Substitutions in a nanobody against a DUF3343 domain-containing protein

Target, a DUF3343 domain-containing protein from Tissierellia: MREEKYYIVILESKNHAVQLIYILENLGYKRFRLISAPCQIRAGCDFGIEFKNLSDLKIIKNETNRLNTKIKGIYSIERKNKKKIIRKLNHLI

Starting nanobody, numbered sequentially along the chain: DVQLVESGGGLVQAGGSLRLSCAASGFTSSTVETYWGRQAPGKGREWVSGIKANSGKTAYASSVKGRFTISRDNAKNTLYLQMNNLKPEDTALYYCARTVLISPDQDEVYEEHWGQGTQVTVSS

Nothing here is measured experimentally: both the structures and the effects on binding are computational predictions.

1. Tryptophan in place of Glu111, in the binder's CDR3, is expected to reduce affinity relative to the starting design, which serves as the first template. The glutamate forms a salt bridge with target Lys83. Tryptophan removes that charge and adds considerable bulk. Either could matter, but the variant has no reliably modelled binding position from which to judge.

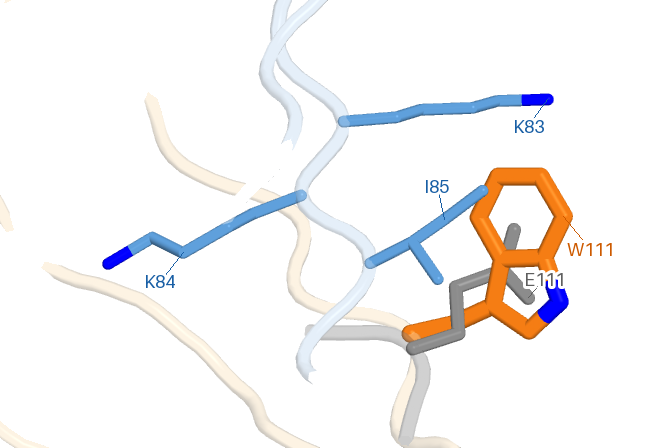
Tryptophan in place of binder Glu111, with the old side chain in gray, the new one in orange and target Lys83, Lys84 and Ile85 in blue. In every panel, a dashed line is a polar contact in that particular model; a bond that most other predictions lack is treated as absent in the text.

2. With glycine in place of Asp107 in CDR3, predicted affinity is lower. The aspartate lies against target Arg87, forms a salt bridge with it and hydrogen-bonds to target His91. Glycine has no side chain to offer and may also loosen the loop, although the resulting complex is too uncertain to confirm this.

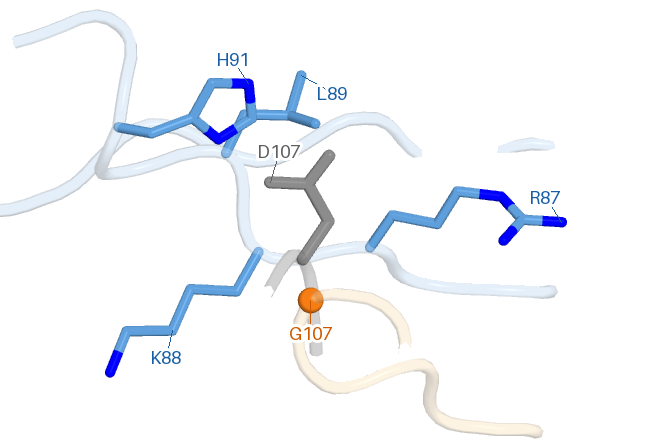
Glycine in place of binder Asp107, with target Arg87, Lys88, Leu89 and His91.

3. Leucine in place of Lys57 in CDR2 leaves predicted affinity essentially unchanged. Neither residue keeps a consistent contact with the target, which probably explains why exchanging a charge for a hydrophobic group matters so little. The template keeps lysine.

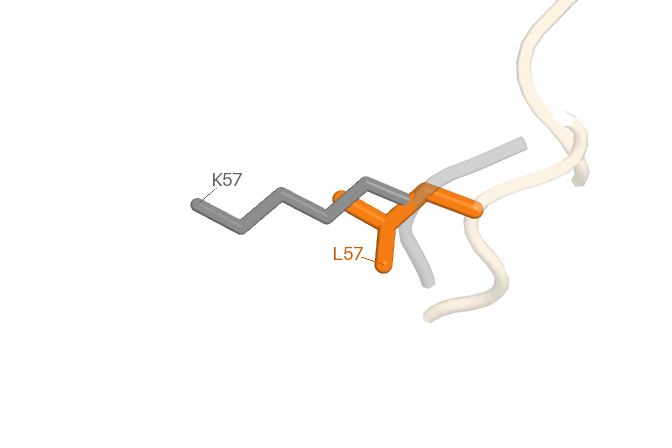
Leucine in place of binder Lys57, with no target residue near enough to be drawn.

4. Asparagine in place of binder Asp107 scores below the template. The amide is about the size of aspartate and can hydrogen-bond, but it cannot form the salt bridge with target Arg87. The variant cannot be placed on the target with confidence, so the cause of the drop is unresolved.

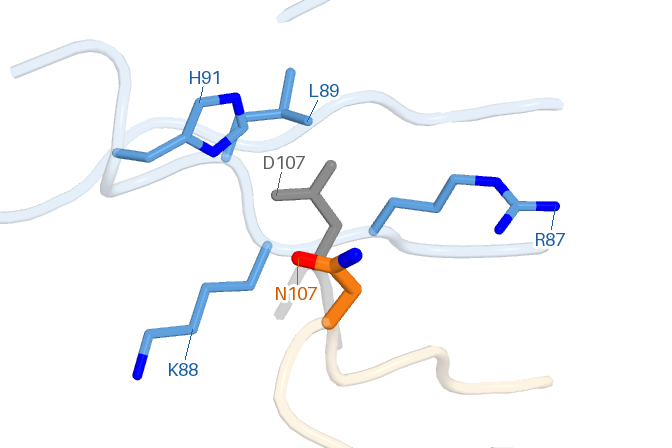
Asparagine in place of binder Asp107, beside target Arg87, Lys88, Leu89 and His91.

5. Glutamine in place of binder Asp107 scores about level with the template and is not carried forward. The aspartate's salt bridge and hydrogen bond give way to glancing contacts with target Lys88, Leu89 and His91. Negative charge therefore seems dispensable here in the starting design. The contacts do not explain why glutamine is tolerated when asparagine is not.

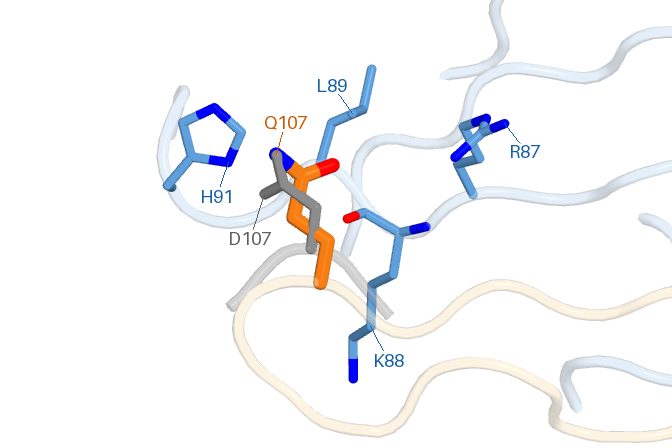
Glutamine in place of binder Asp107, near target Arg87, Lys88, Leu89 and His91.

6. Valine in place of Glu112 in CDR3 is expected to enhance affinity greatly, and this variant becomes the template. Both residues rest against target Lys84 and share a backbone hydrogen bond with it, but valine gives up the salt bridge to that lysine. The binder also shifts on the target, and its Thr99 loses contact with target Gln40. Because Lys84 lies in a strand, a plausible reading is that β-branched valine favors the extended backbone needed for strand pairing, and that this outweighs the lost charge pair.

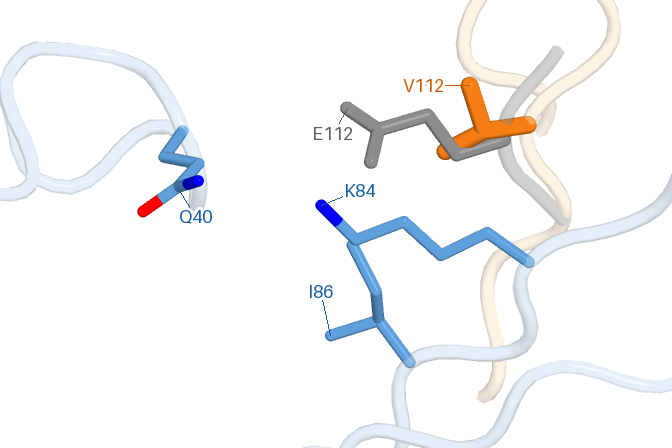
Valine in place of binder Glu112, with target Gln40, Lys84 and Ile86.

7. Lysine in place of Glu33 in CDR1, together with tyrosine in place of Glu111 in CDR3, lowers predicted affinity. Glu33 only grazes target Cys39, whereas lysine lies against target Ile41 and Arg42 and hydrogen-bonds to the Ile41 backbone. Binder Tyr35 gains contact with target Gln40, and binder Trp47 with target Ala43 and Gly44. At 111, tyrosine still touches target Ile85 but loses both the packing and the salt bridge with target Lys83. That loss may outweigh the gains, although neither substitution is tested alone.

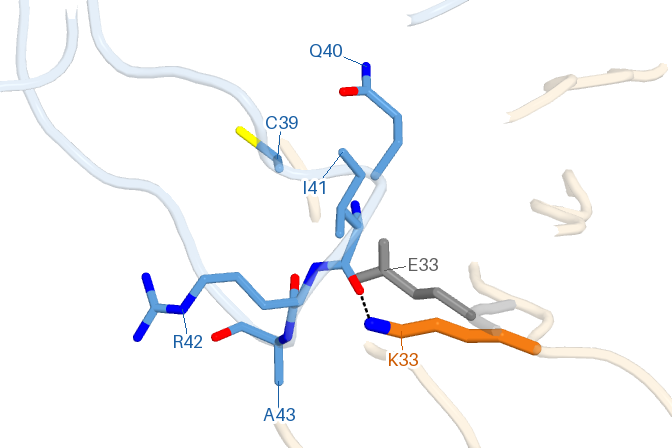
Lysine in place of binder Glu33, with target Cys39 through Ala43.

8. Aspartate in place of Glu108 in CDR3 scores far below the template. The glutamate packs against target Lys88, and their backbones are hydrogen-bonded. Aspartate keeps the charge yet yields no dependable model of the complex. Its shorter reach or its weaker preference for strand geometry may be responsible.

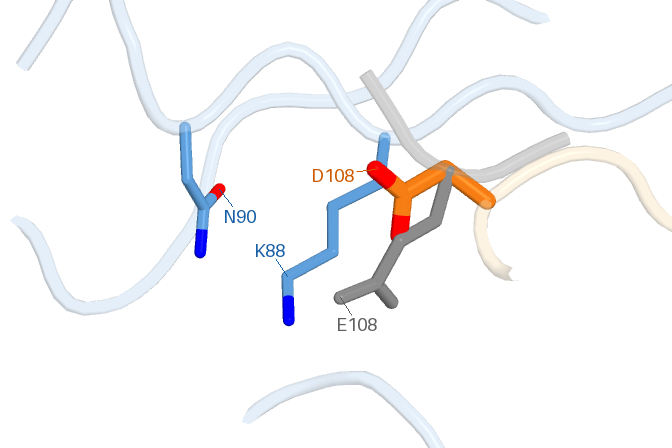
Aspartate in place of binder Glu108, with target Lys88 and Asn90.

9. With phenylalanine in place of Glu33 in CDR1 and glycine in place of Asp105 in CDR3, predicted affinity is higher, and both substitutions enter the template. Where glutamate only brushes target Cys39, the aromatic ring covers the target loop from Gln40 to Ala43. Binder Tyr35 now meets target Gln40, binder Ala59 meets target Ala43, and binder Thr99 hydrogen-bonds to the Gln40 backbone. Position 105 has no persistent target contact before or after. The new packing is a plausible source of the gain, but an effect of glycine on the shape of CDR3 cannot be separated from it.

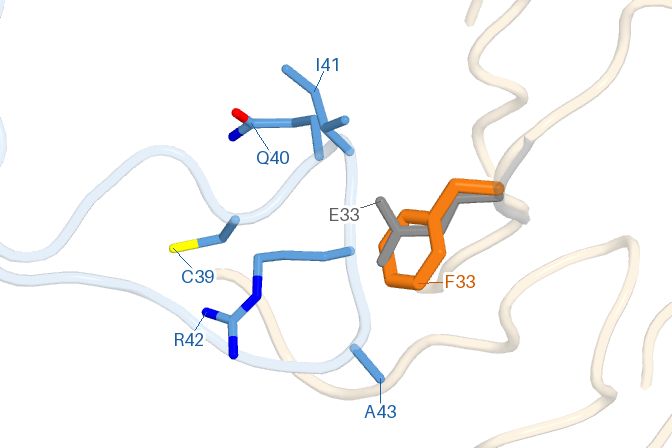
Phenylalanine in place of binder Glu33, with target Cys39 through Ala43.

10. Glycine in place of binder Asp107, now on the updated template, is expected to reduce affinity sharply. Here the aspartate sits against target Leu89 and His91 and hydrogen-bonds to the backbones of target Asn90 and His91, as well as to the histidine side chain. Glycine merely skims target Lys88. The neighboring binder Gln106 also loses its hold on Asn90 and His91, while binder Tyr110 gains packing with target Ile86. Asp107 thus appears to anchor this stretch of CDR3.

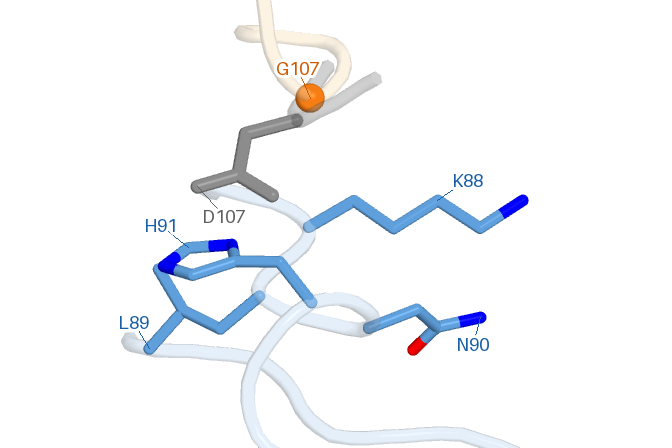
Glycine in place of binder Asp107, with target Lys88 through His91.

11. Glutamate in place of Lys52 in CDR2 scores above the template and is carried forward. Lysine makes no lasting target contact, while glutamate packs against target Arg42 and Ala43 and hydrogen-bonds to the Ala43 backbone. Elsewhere, binder Glu111 loses its packing against target Lys83 but keeps the salt bridge. The added grip on the target loop probably explains the gain. Removing a positive charge near Arg42 may also help, though no salt bridge is seen there.

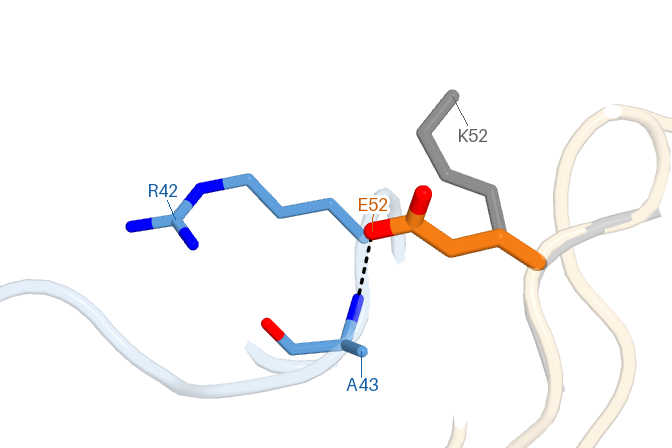
Glutamate in place of binder Lys52, with target Arg42 and Ala43.

12. Threonine in place of Asp107 and aspartate in place of Glu111, both in CDR3, give a much lower predicted affinity. Threonine makes only marginal contact with target Lys88 and His91. The hydrogen bonds of Asp107 disappear, as do the contacts of binder Gln106 with target Asn90 and His91. Asp111 preserves the salt bridge to target Lys83 and packs against that residue instead of target Ile85. The losses around 107 resemble those in variant 10, but either substitution may contribute to the drop.

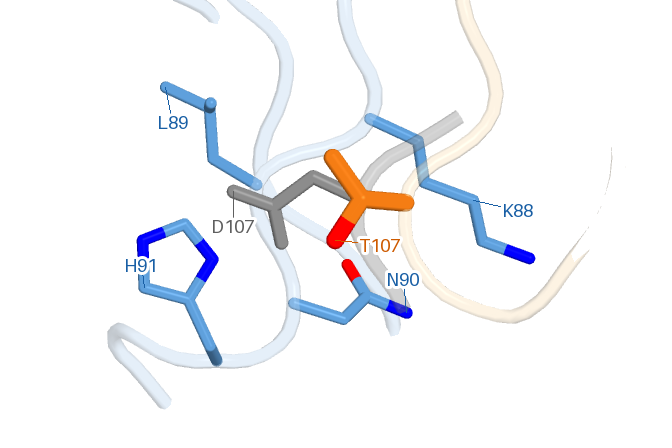
Threonine in place of binder Asp107, with target Lys88 through His91.

13. A variant with aspartate in place of binder Glu52 and glutamate in place of binder Asp107 scores far below the template. Both charges are preserved, but the side-chain lengths change. The shorter Asp52 hardly reaches target Arg42 and Ala43 and loses the hydrogen bond. The longer Glu107 touches target His91 without the aspartate's hydrogen bonds. Binder Gln106 lets go of target Asn90 and His91, and binder Val112 of target Ile86, although binder Glu108 gains a salt bridge to target Lys88. Precise reach seems to matter at one or both sites.

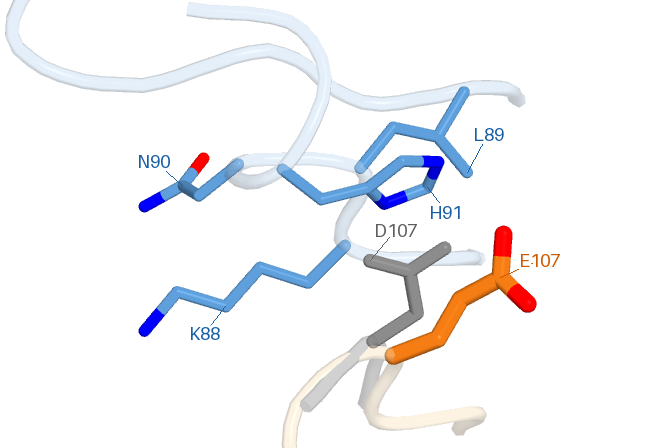
Glutamate in place of binder Asp107, with target Lys88 through His91.

14. Phenylalanine in place of Gln106 in CDR3 makes no clear difference to predicted affinity, and the template keeps glutamine. The hydrogen bond to target Asn90 comes from the binder's backbone and survives, as does packing against target His91, which may explain the tolerance. The ring adds contact with Asn90. Binder Glu111 regains packing with target Lys83, while binder Val112 loses it with target Ile86.

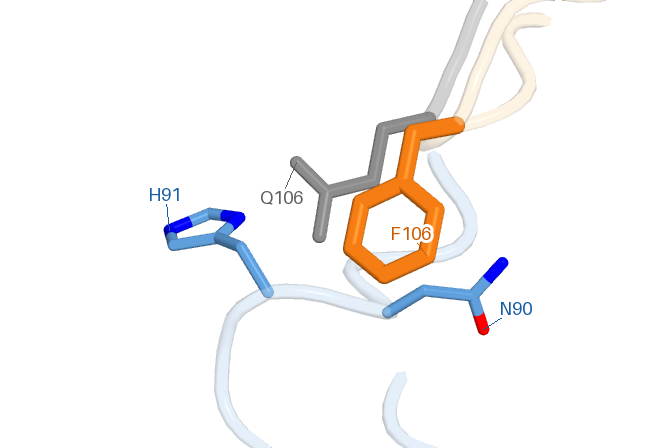
Phenylalanine in place of binder Gln106, with target Asn90 and His91.

15. With phenylalanine in place of Tyr110 in CDR3, predicted affinity is about the same, so tyrosine stays. Either ring lies against target Ile41 and Ile86, and the backbone pairing with Ile86 persists, suggesting that the hydroxyl contributes little. Packing is gained between binder Glu111 and target Lys83 and lost between binder Glu108 and target Lys88.

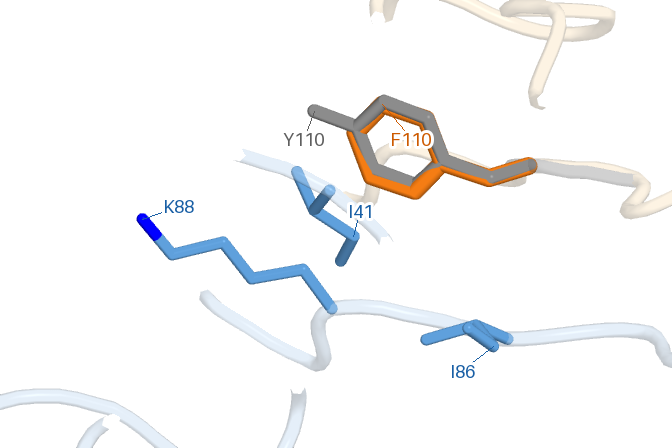
Phenylalanine in place of binder Tyr110, with target Ile41, Ile86 and Lys88.

16. Phenylalanine in place of Glu52 in CDR2 is expected to reduce affinity. The ring contacts target Ile41, Arg42 and Ala43 but cannot reproduce the glutamate's hydrogen bond to the Ala43 backbone. Binder Phe33 also loses contact with Ile41 and Ala43, so the two rings may be competing for one surface. Binder Arg45 no longer sits close to the like charge of target Arg79, but any relief appears insufficient.

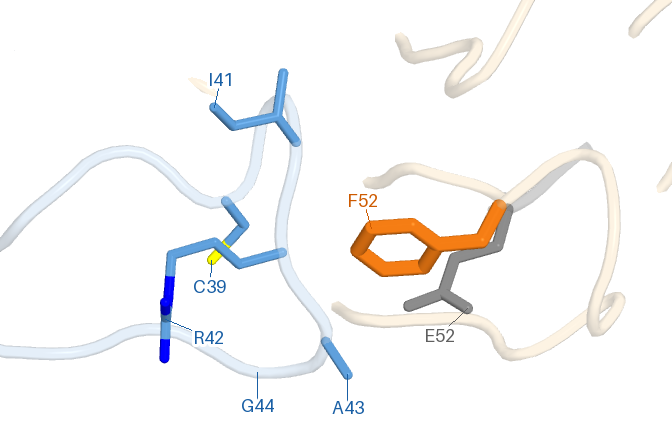
Phenylalanine in place of binder Glu52, with target Cys39, Ile41, Arg42, Ala43 and Gly44.

17. Glycine in place of binder Tyr110 scores far below the template. Tyrosine spans target Ile41 and Ile86 and pairs with the Ile86 backbone, whereas the glycine variant has no trustworthy bound arrangement. Since phenylalanine is tolerated, the likely cause is loss of the ring, perhaps compounded by a more flexible backbone.

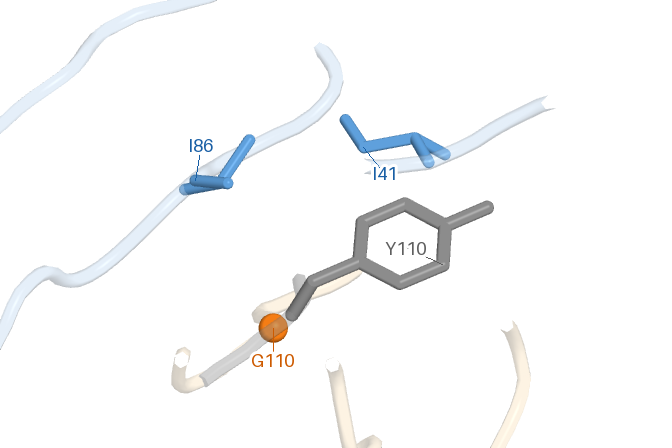
Glycine in place of binder Tyr110, with target Ile41 and Ile86.

The best design overall is variant 11, with phenylalanine in place of Glu33, glutamate in place of Lys52, glycine in place of Asp105 and valine in place of Glu112. Its predicted affinity is far higher than that of the starting design, and its interface is modelled with confidence.

Final nanobody: DVQLVESGGGLVQAGGSLRLSCAASGFTSSTVFTYWGRQAPGKGREWVSGIEANSGKTAYASSVKGRFTISRDNAKNTLYLQMNNLKPEDTALYYCARTVLISPGQDEVYEVHWGQGTQVTVSS

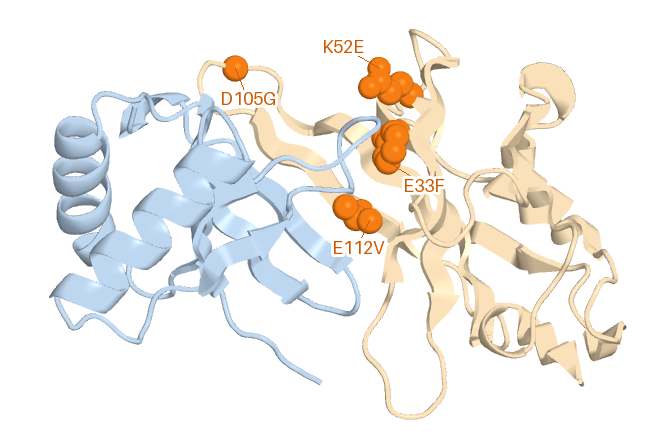
The whole final complex, with the target in pale blue, the binder in pale orange and the side chains that differ from the start as orange spheres.

Against this target, the predictions favor a CDR3 that pairs with the target's strand, through backbone hydrogen bonds from binder positions 108, 110 and 112 to target Lys88, Ile86 and Lys84, respectively. They prefer glutamate to aspartate at 108, an aromatic ring at 110 and valine to glutamate at 112. Alongside these, binder Glu111 supplies a salt bridge to target Lys83, and binder Asp107 has the reach to hydrogen-bond with the helical Asn90 and His91 of the target.

The predictions also favor covering the target loop from Cys39 to Ala43, with glutamate at binder position 52 bonding to its backbone and phenylalanine at 33 lying across it, though the latter is tested only together with Gly105. The binder's framework Trp47 touches this loop and its Trp114 rests on target Arg79 and Lys82 to Lys84, but neither tryptophan is varied. Binder positions 57 and 106 each tolerate the one hydrophobic replacement tried.

The binder changes predicted to be worth avoiding are glycine at 107 or 110, bulky aromatics at 52 or 111, and exchanges between aspartate and glutamate at the contacting positions, where keeping the charge does not ensure the same fit.